The target is a Mog1p/PsbP-like protein from Glomeromycetes.

Target sequence: MDKELFGGSISMYIPPSFEDISNVRNVPDNQEVFADVNTDQSIIVEILEFVKQVANEDAAKYHFDSIASDNDAENFNTIHQITQLTSQGIPNLPSNTPMYFCTGQQSVAKFNEKDLSARNLVNIYMALFRFPNYDTDIVITYNIPILIGAASSSRQTAQEGNIQVGFEEFKRMLATFKINNYDLFAAT

Starting minibinder sequence: MSKEELKRELKEVLKKFAEKGNTDKKVAEKLADFLVENYGVEFTEKLYEQYKEIVGNDGKRIDEKAEKERKRIDYYFPFPQSLLLKVLKASKQ

The predicted pose of the binder on its target:
Amino acid sequence: MDKELFGGSISMYIPPSFEDISNVRNVPDNQEVFADVNTDQSIIVEILEFVKQVANEDAAKYHFDSIASDNDAENFNTIHQITQLTSQGIPNLPSNTPMYFCTGQQSVAKFNEKDLSARNLVNIYMALFRFPNYDTDIVITYNIPILIGAASSSRQTAQEGNIQVGFEEFKRMLATFKINNYDLFAAT
Amino acid sequence: MSKEELKRELKEVLKKFAEKGNTDKKVAEKLADFLVENYGVEFTEKLYEQYKEIVGNDGKRIDEKAEKERKRIDYYFPFPQSLLLKVLKASKQ
């Protein structure tokens, strides 16, 4: 079933086992965050300012690298593939929307867990939708820990995810992604 | 520290954290007991010590710069998110 995001201005399928994190912690106003109860997987939808200084073909790398910087994982960041998407896979966006898919891995520790053995190997599926007329980049990530570090607090409380299942779910998420109200975006 | 002292200290800090809006009140009320019951005292004390390093006694985060820099990702919170969800689900029974 599709979920209403950002007050209903966006809708997208979210896998049923994922729950809205705003029920348990503060989430920034520009984000919707979902996490799985049994695994350490998460789905994040972010509304960001359009990154004007990069060309469309470089924007997915820019955002994926920015996520690594935010995760304190600049030295543990690998991009496997970047692909331009078409409206056929994302039928609810205008066909001229710049759309990109990126897959890669980052090794990320929970906040304040400084030991290298506390880092989790995380597979990331990322989609980037660009709306220059609205000064907006939308970034969607599906974060799949595939190896939980021995010193991580997640070791005892969560399980690894499944990247094959996650890829199929991510494709379904993108196929249902829809902007219902463009007034959501701040005017520039 | 003793089991009962750990529960009492952790509940008090988490209550203040929830009063500041940083986490759900029901989750905060049950988290200490849930941790001890499901993961034991040693694990719970480890998480309590990590929590104390991040926030002061008033439940406010001490390192505002790290919080601002990490606002974009879900790994900033000191507890695994699946754990918080398990506590929330248990509190609804």

All structures and binding outcomes described here are computed predictions rather than measurements.

In trial 1, the binder mutation D24K is predicted to be neutral for binding compared with the reference, meaning the best design so far, here the starting one. The aspartate, in a binder loop, only grazes target N23 and V24. The longer lysine lies against target N23, V24 and R25, forms a backbone hydrogen bond with V24 and also bonds to N26. Elsewhere, hydrogen bonds to target F111 and N112 disappear, which may offset the gain. The reference is unchanged.

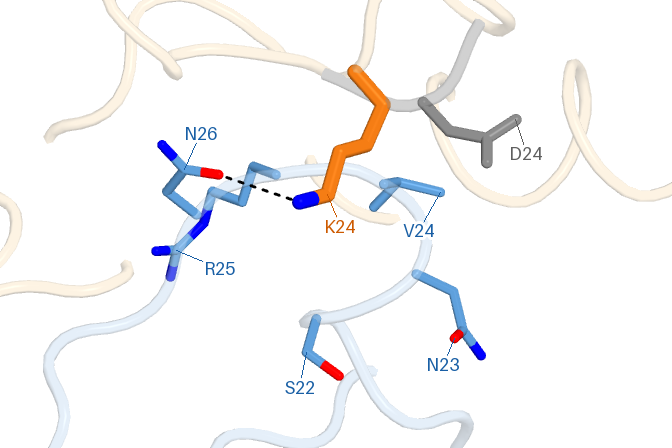
D24K beside target S22 to N26, with the old side chain in gray, the new one in orange and target residues in blue. The close-ups each come from a single predicted structure, whose polar contacts are dashed; the text goes by what most predictions agree on, which may be fewer bonds.

In trial 2, the predicted effect of L88F on binding is neutral. The leucine in binder helix 5 rests on target V24, and the phenylalanine keeps that contact while reaching N23. Either hydrophobic side chain seems able to cover the valine, so the larger ring adds little. The binder keeps L88.

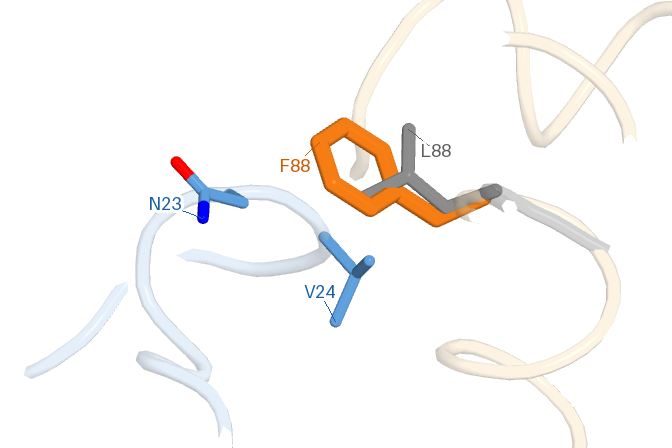
L88F with target N23 and V24.

For N22L in trial 3, the computed verdict is favorable. The asparagine, in a binder loop, brushes target V24, R25 and N26, and the leucine only brushes R25, so direct contacts do not explain the result. The neighboring binder G21 gains a backbone hydrogen bond with target N26, suggesting that the loop settles differently, and binder R61 gains a bond to target N112. N22L is carried forward into the reference.

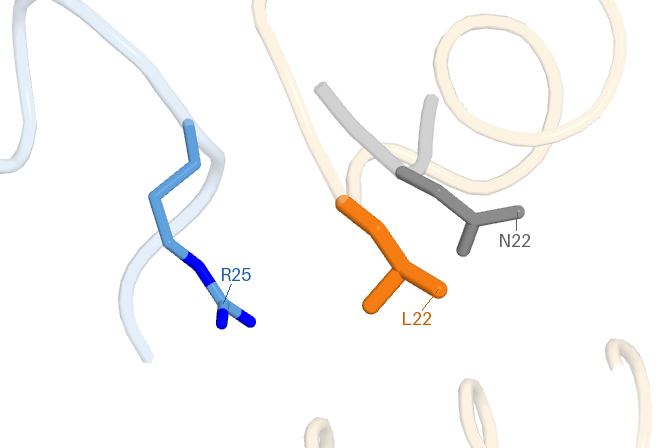
N22L near target R25, with the old binder superimposed on the new pose.

With G21S in trial 4, the modelled interface is likely far worse than that of the reference. Serine preserves this loop position's backbone hydrogen bond with target N26. However, binder D24 loses its backbone bond and packing with target V24, and binder V27 leaves that valine too. Glycine allows backbone angles that other residues resist, and the loop may need them to fit around V24. G21 stays.

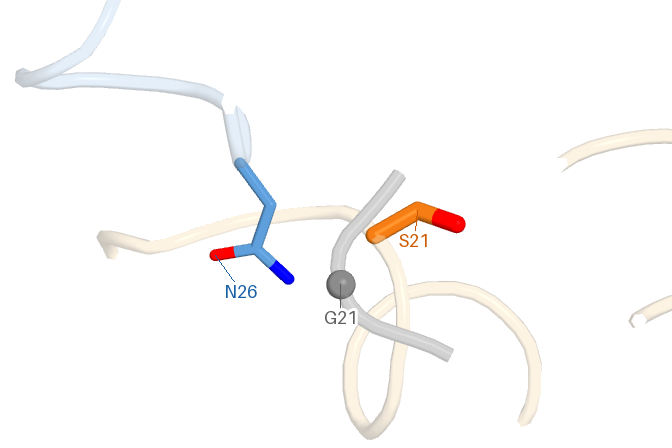
G21S next to target N26.

Under I73N in trial 5, predicted affinity holds about steady. The isoleucine, in the binder loop before helix 5, nestles against target R25, V27, P28, Q31 and V33, whereas the polar asparagine makes only glancing contact. Binder Q81 gains a hydrogen bond to target R25, but the contacts do not make clear why losing so much packing costs so little. The reference retains I73.

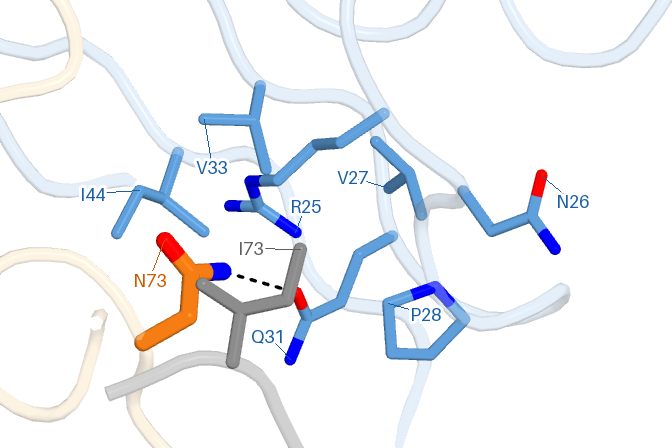
I73N among target R25, V27, P28, Q31, V33 and I44.

In trial 6, K86E is predicted to be unfavorable for binding. The lysine in binder helix 5 lies on target V37 and donates a hydrogen bond to the backbone of target T157. Glutamate is shorter, cannot donate that bond and finds no lasting contact. Binder L85 and K89 also leave target V37, and K89 loses its salt bridge with target E19, so this stretch of helix appears to loosen. The mutation is dropped.

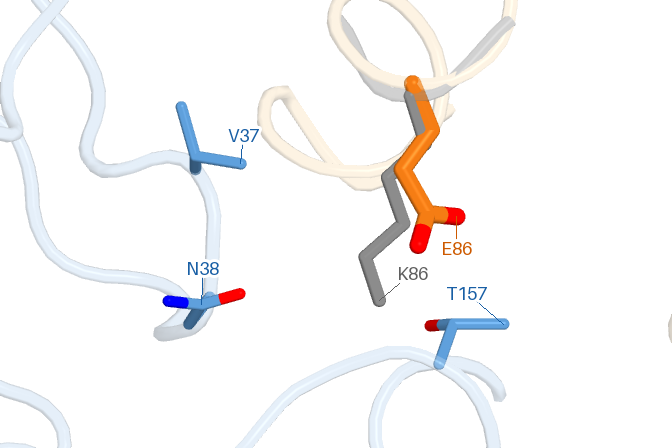
K86E with target V37, N38 and T157.

The effect of I54H in trial 7 is a reduction in predicted binding. Both side chains reach from binder helix 3 to target F111 and N112, and histidine adds a hydrogen bond to N112. Meanwhile, binder R61 loses its own bond to N112, and binder E53 loses a salt bridge with target K114. A polar ring may suit the target's phenylalanine less well than isoleucine does, while disturbing the bonds nearby. I54 is kept.

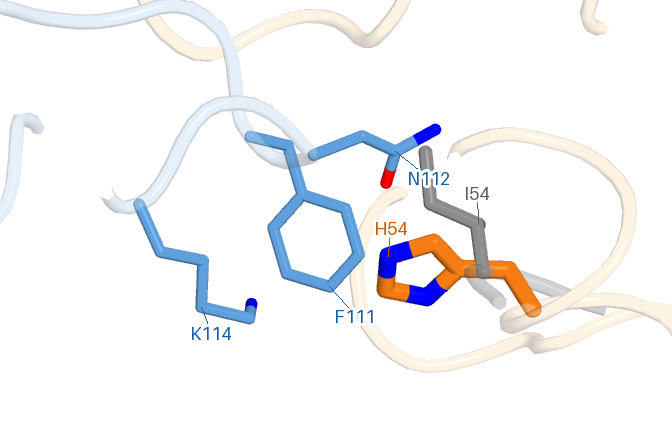
I54H against target F111, N112 and K114.

For L85K in trial 8, the computed verdict is unfavorable. The leucine in binder helix 5 covers a largely hydrophobic patch of target I21, V24, A35 and V37, along with E19. Lysine forms a salt bridge with target E19 and hydrogen bonds to N23 and the D20 backbone, but gives up I21, A35 and V37. The new polar bonds, which must compete with water, probably cannot repay the lost packing. The reference stands.

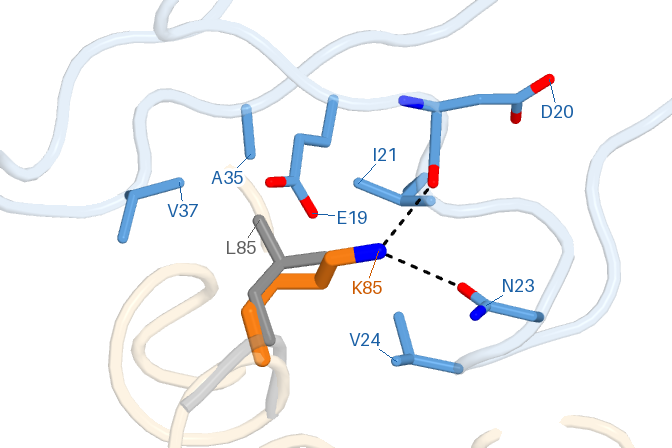
L85K with target E19, D20, I21, N23, V24, A35 and V37.

With L85D in trial 9, the modelled interface is likely far worse than the reference's. Of the leucine's packing partners, the short aspartate retains only target V37, and it brings a negative charge close to target E19. Charge repulsion on top of a poorly covered hydrophobic patch would explain why it fares worse than lysine. It is not carried forward.

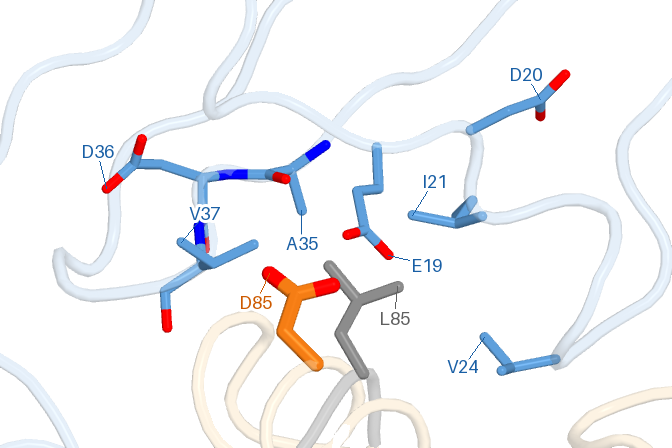
L85D with target E19, I21, V24, A35 and V37.

Under L85Y in trial 10, predicted affinity goes down. Tyrosine lies against target E19, D20, I21 and V24 and hydrogen bonds to the backbone there, but it misses A35 and V37. Like lysine and aspartate, it loses target A35 and costs binder K86 its contact with target V37. The site therefore seems to select for leucine's compact shape as well as its nonpolar character. L85 remains.

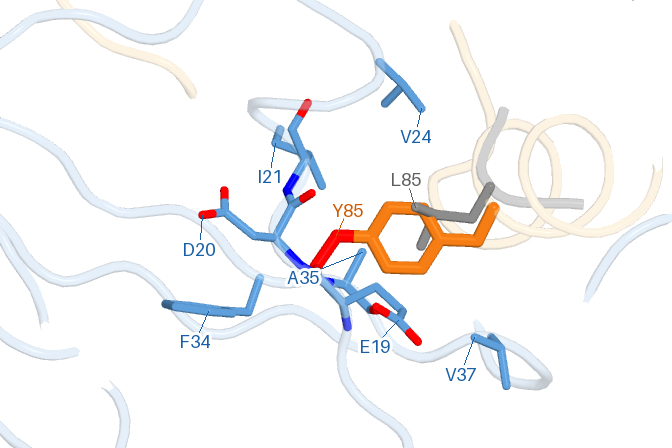
L85Y with target E19, D20, I21, V24, A35 and V37.

In trial 11, F43R is predicted to be unfavorable for binding. The phenylalanine in binder helix 3 spans target Q156 and T157. Arginine stays on Q156 and hydrogen bonds to it, but lets go of T157, and binder E53 loses its links to target N112 and K114. Even polar residues offer carbon surface, and a flat ring may cover these two better than a flexible, charged chain. F43 stays.

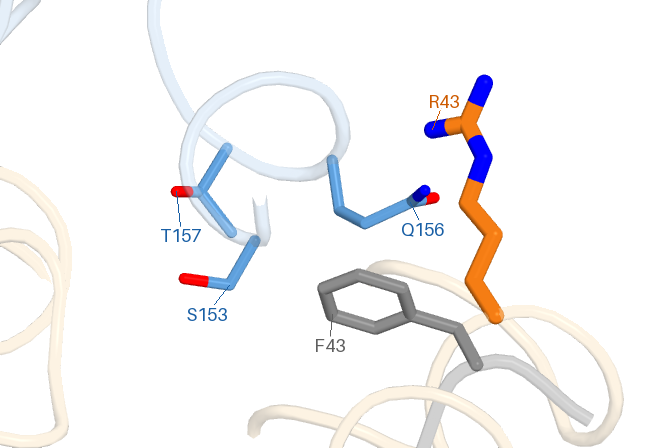
F43R beside target S153, Q156 and T157.

The predicted effect of T23I in trial 12, judged against the reference, is an improvement. Threonine and isoleucine alike only skim target V24 and R25 from this binder loop. The gains lie elsewhere: binder Y75 picks up packing with target K110 and a hydrogen bond to N120, and binder L83 meets target T157. Isoleucine keeps threonine's branching without its hydroxyl and may alter how the binder sits, though the local contacts offer no explanation. T23I joins N22L in the reference.

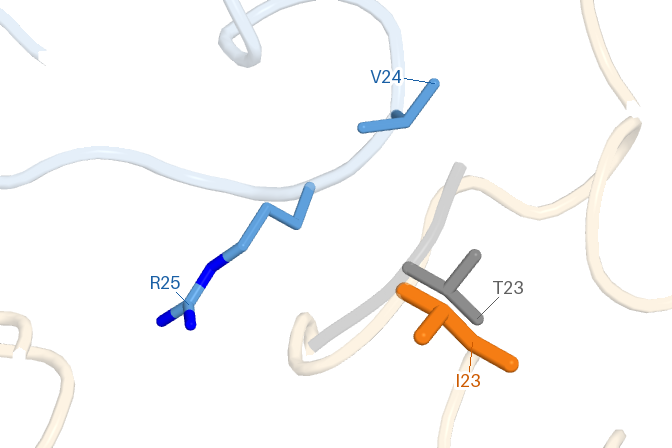
T23I near target V24 and R25.

For Y75Q in trial 13, the computed verdict is unfavorable. From its binder loop, the tyrosine contacts target V108, K110, N120, V122 and P145, hydrogen bonds to N120, and bonds through its backbone to target N71 and K110. Glutamine retains only V108 and V122 and bonds to the backbone of target D40. It can supply a polar group, but apparently cannot replace the broad surface of the ring. Y75 is kept.

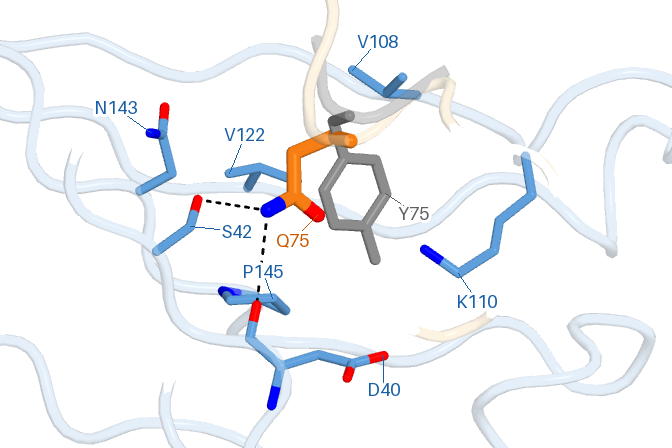
Y75Q among target D40, V108, K110, V122 and P145.

Trial 14 returns to D24K, and the modelled interface is likely better than that of the reference. Here the aspartate already rests on target V24 and shares a backbone hydrogen bond with it. Lysine keeps both, extends over target N23 and R25, and bonds to N26, although binder G21 loses its bond to the N26 backbone. The lysine's contacts match those in trial 1, but now binder F77 gains a backbone bond with target F111, where the earlier trial lost one from binder Y75. The mutation's value thus seems to depend on its neighbors, now L22 and I23. D24K enters the reference.

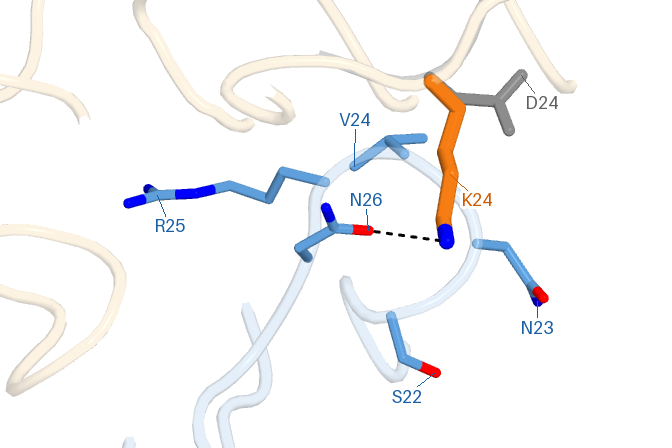
D24K alongside target S22, N23, V24, R25 and N26.

Under I73N, tried again in trial 15, predicted affinity goes down. The isoleucine sits against target R25, V27, P28 and V33, with a backbone hydrogen bond to Q31, while asparagine merely grazes target N71. Binder Y75 also loses its bonds to target D40 and N71. The same mutation is tolerated in trial 5, so the cost may come from how the surrounding loop responds in this reference. I73 stays.

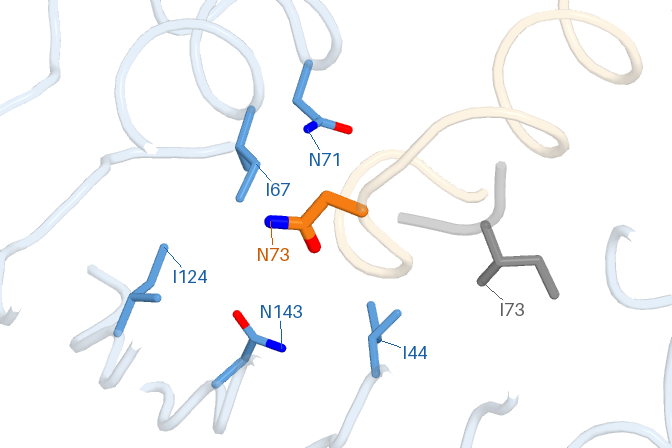
I73N near target I44, I67 and N71, with the old binder superimposed on the new pose.

In trial 16, E53G is predicted to be unfavorable for binding. The glutamate in binder helix 3 hydrogen bonds to target N112 and forms a salt bridge with target K114. Glycine has no side chain to do either, and its flexibility may also destabilize the helix. The reference keeps E53.

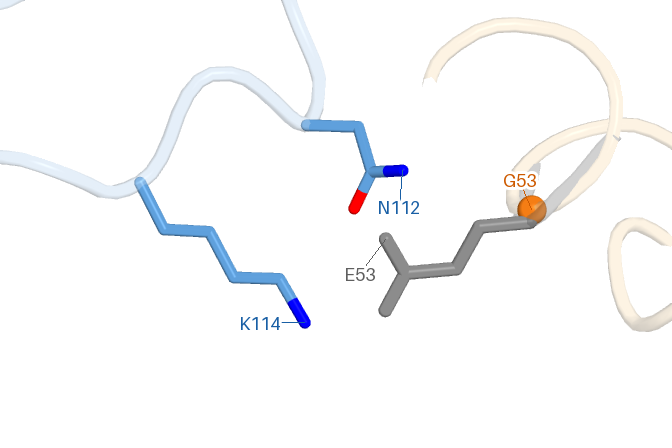
E53G with target N112 and K114.

The effect of E69V in trial 17 is a reduction in predicted binding. The glutamate in binder helix 4 pairs with the positive charge of target R25, whereas the short, uncharged valine has no stable partner. Binder I73 also slips off target V33, and hydrogen bonds to target F111 and N112 are lost. The salt bridge may therefore help position the adjoining loop. E69 is retained.

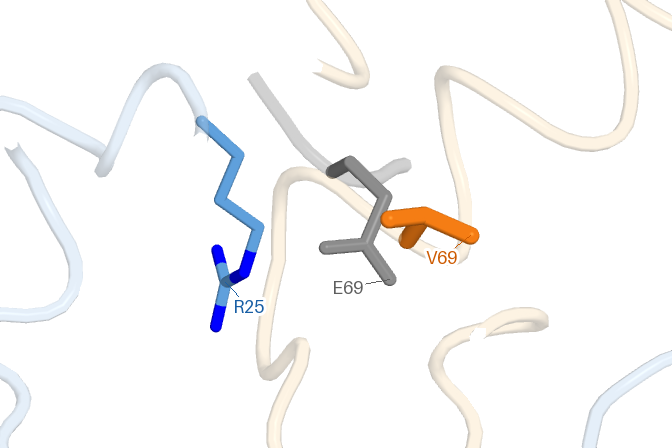
E69V near target R25.

For I73E in trial 18, the computed verdict is unfavorable. Glutamate gives up the isoleucine's packing on target R25, V27, P28 and V33 and only brushes N71. It makes no salt bridge with target R25, and binder E69 loses the one it had. As with asparagine in this reference, a polar side chain seems a poor match for a mostly nonpolar surface. The mutation is dropped.

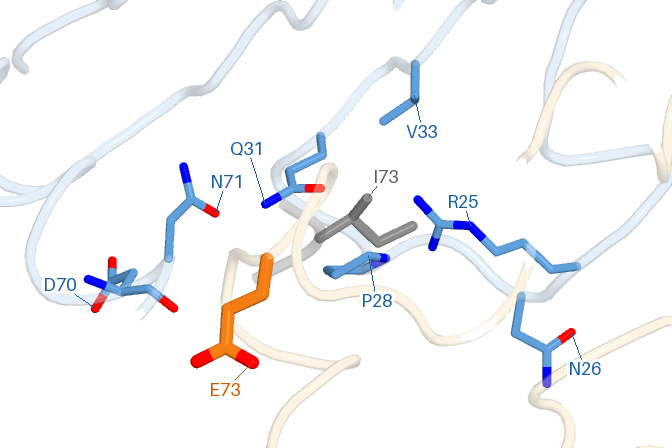
I73E with target R25, P28, Q31, V33 and N71.

The best design overall is the one from trial 14, carrying N22L, T23I and D24K. It is predicted to bind far better than the starting design, and its interface is modelled with confidence.

Final sequence: MSKEELKRELKEVLKKFAEKGLIKKKVAEKLADFLVENYGVEFTEKLYEQYKEIVGNDGKRIDEKAEKERKRIDYYFPFPQSLLLKVLKASKQ

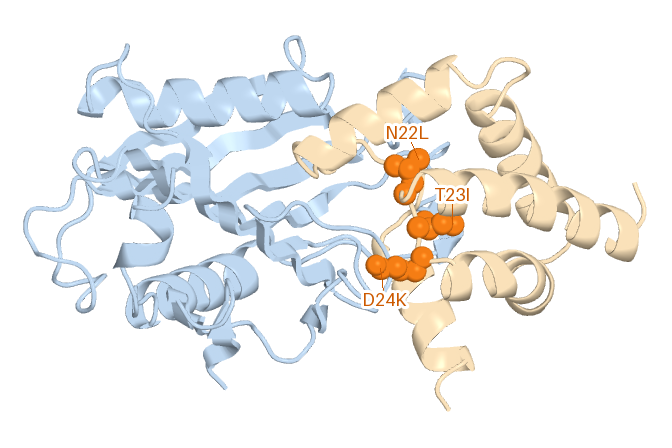
The whole final complex, with the target in pale blue, the binder in pale orange and the side chains changed by N22L, T23I and D24K as orange spheres.

Against this target, the predictions favor well-fitted hydrophobic and aromatic side chains at the main packing sites. Binder position 85 prefers leucine over target V24, A35 and V37, and position 54 prefers isoleucine against target F111. Aromatic rings suit binder position 43, across target Q156 and T157, and position 75, among target V108, K110, V122 and P145. In the best design, position 73 also prefers isoleucine against target V27, P28 and V33, while position 88 accepts either leucine or phenylalanine.

Around those sites, the predictions favor glutamates at binder positions 53 and 69, opposite target K114 and R25, and a lysine at 86 that reaches the backbone of target T157. The binder loop facing target N23 to N26 does best with glycine at 21, hydrophobic residues at 22 and 23 and, in that setting, lysine at 24. The changes most strongly disfavored are serine in place of binder G21 and aspartate at binder position 85, beside target E19. More generally, the predictions argue against trading a good nonpolar fit for an extra hydrogen bond or salt bridge.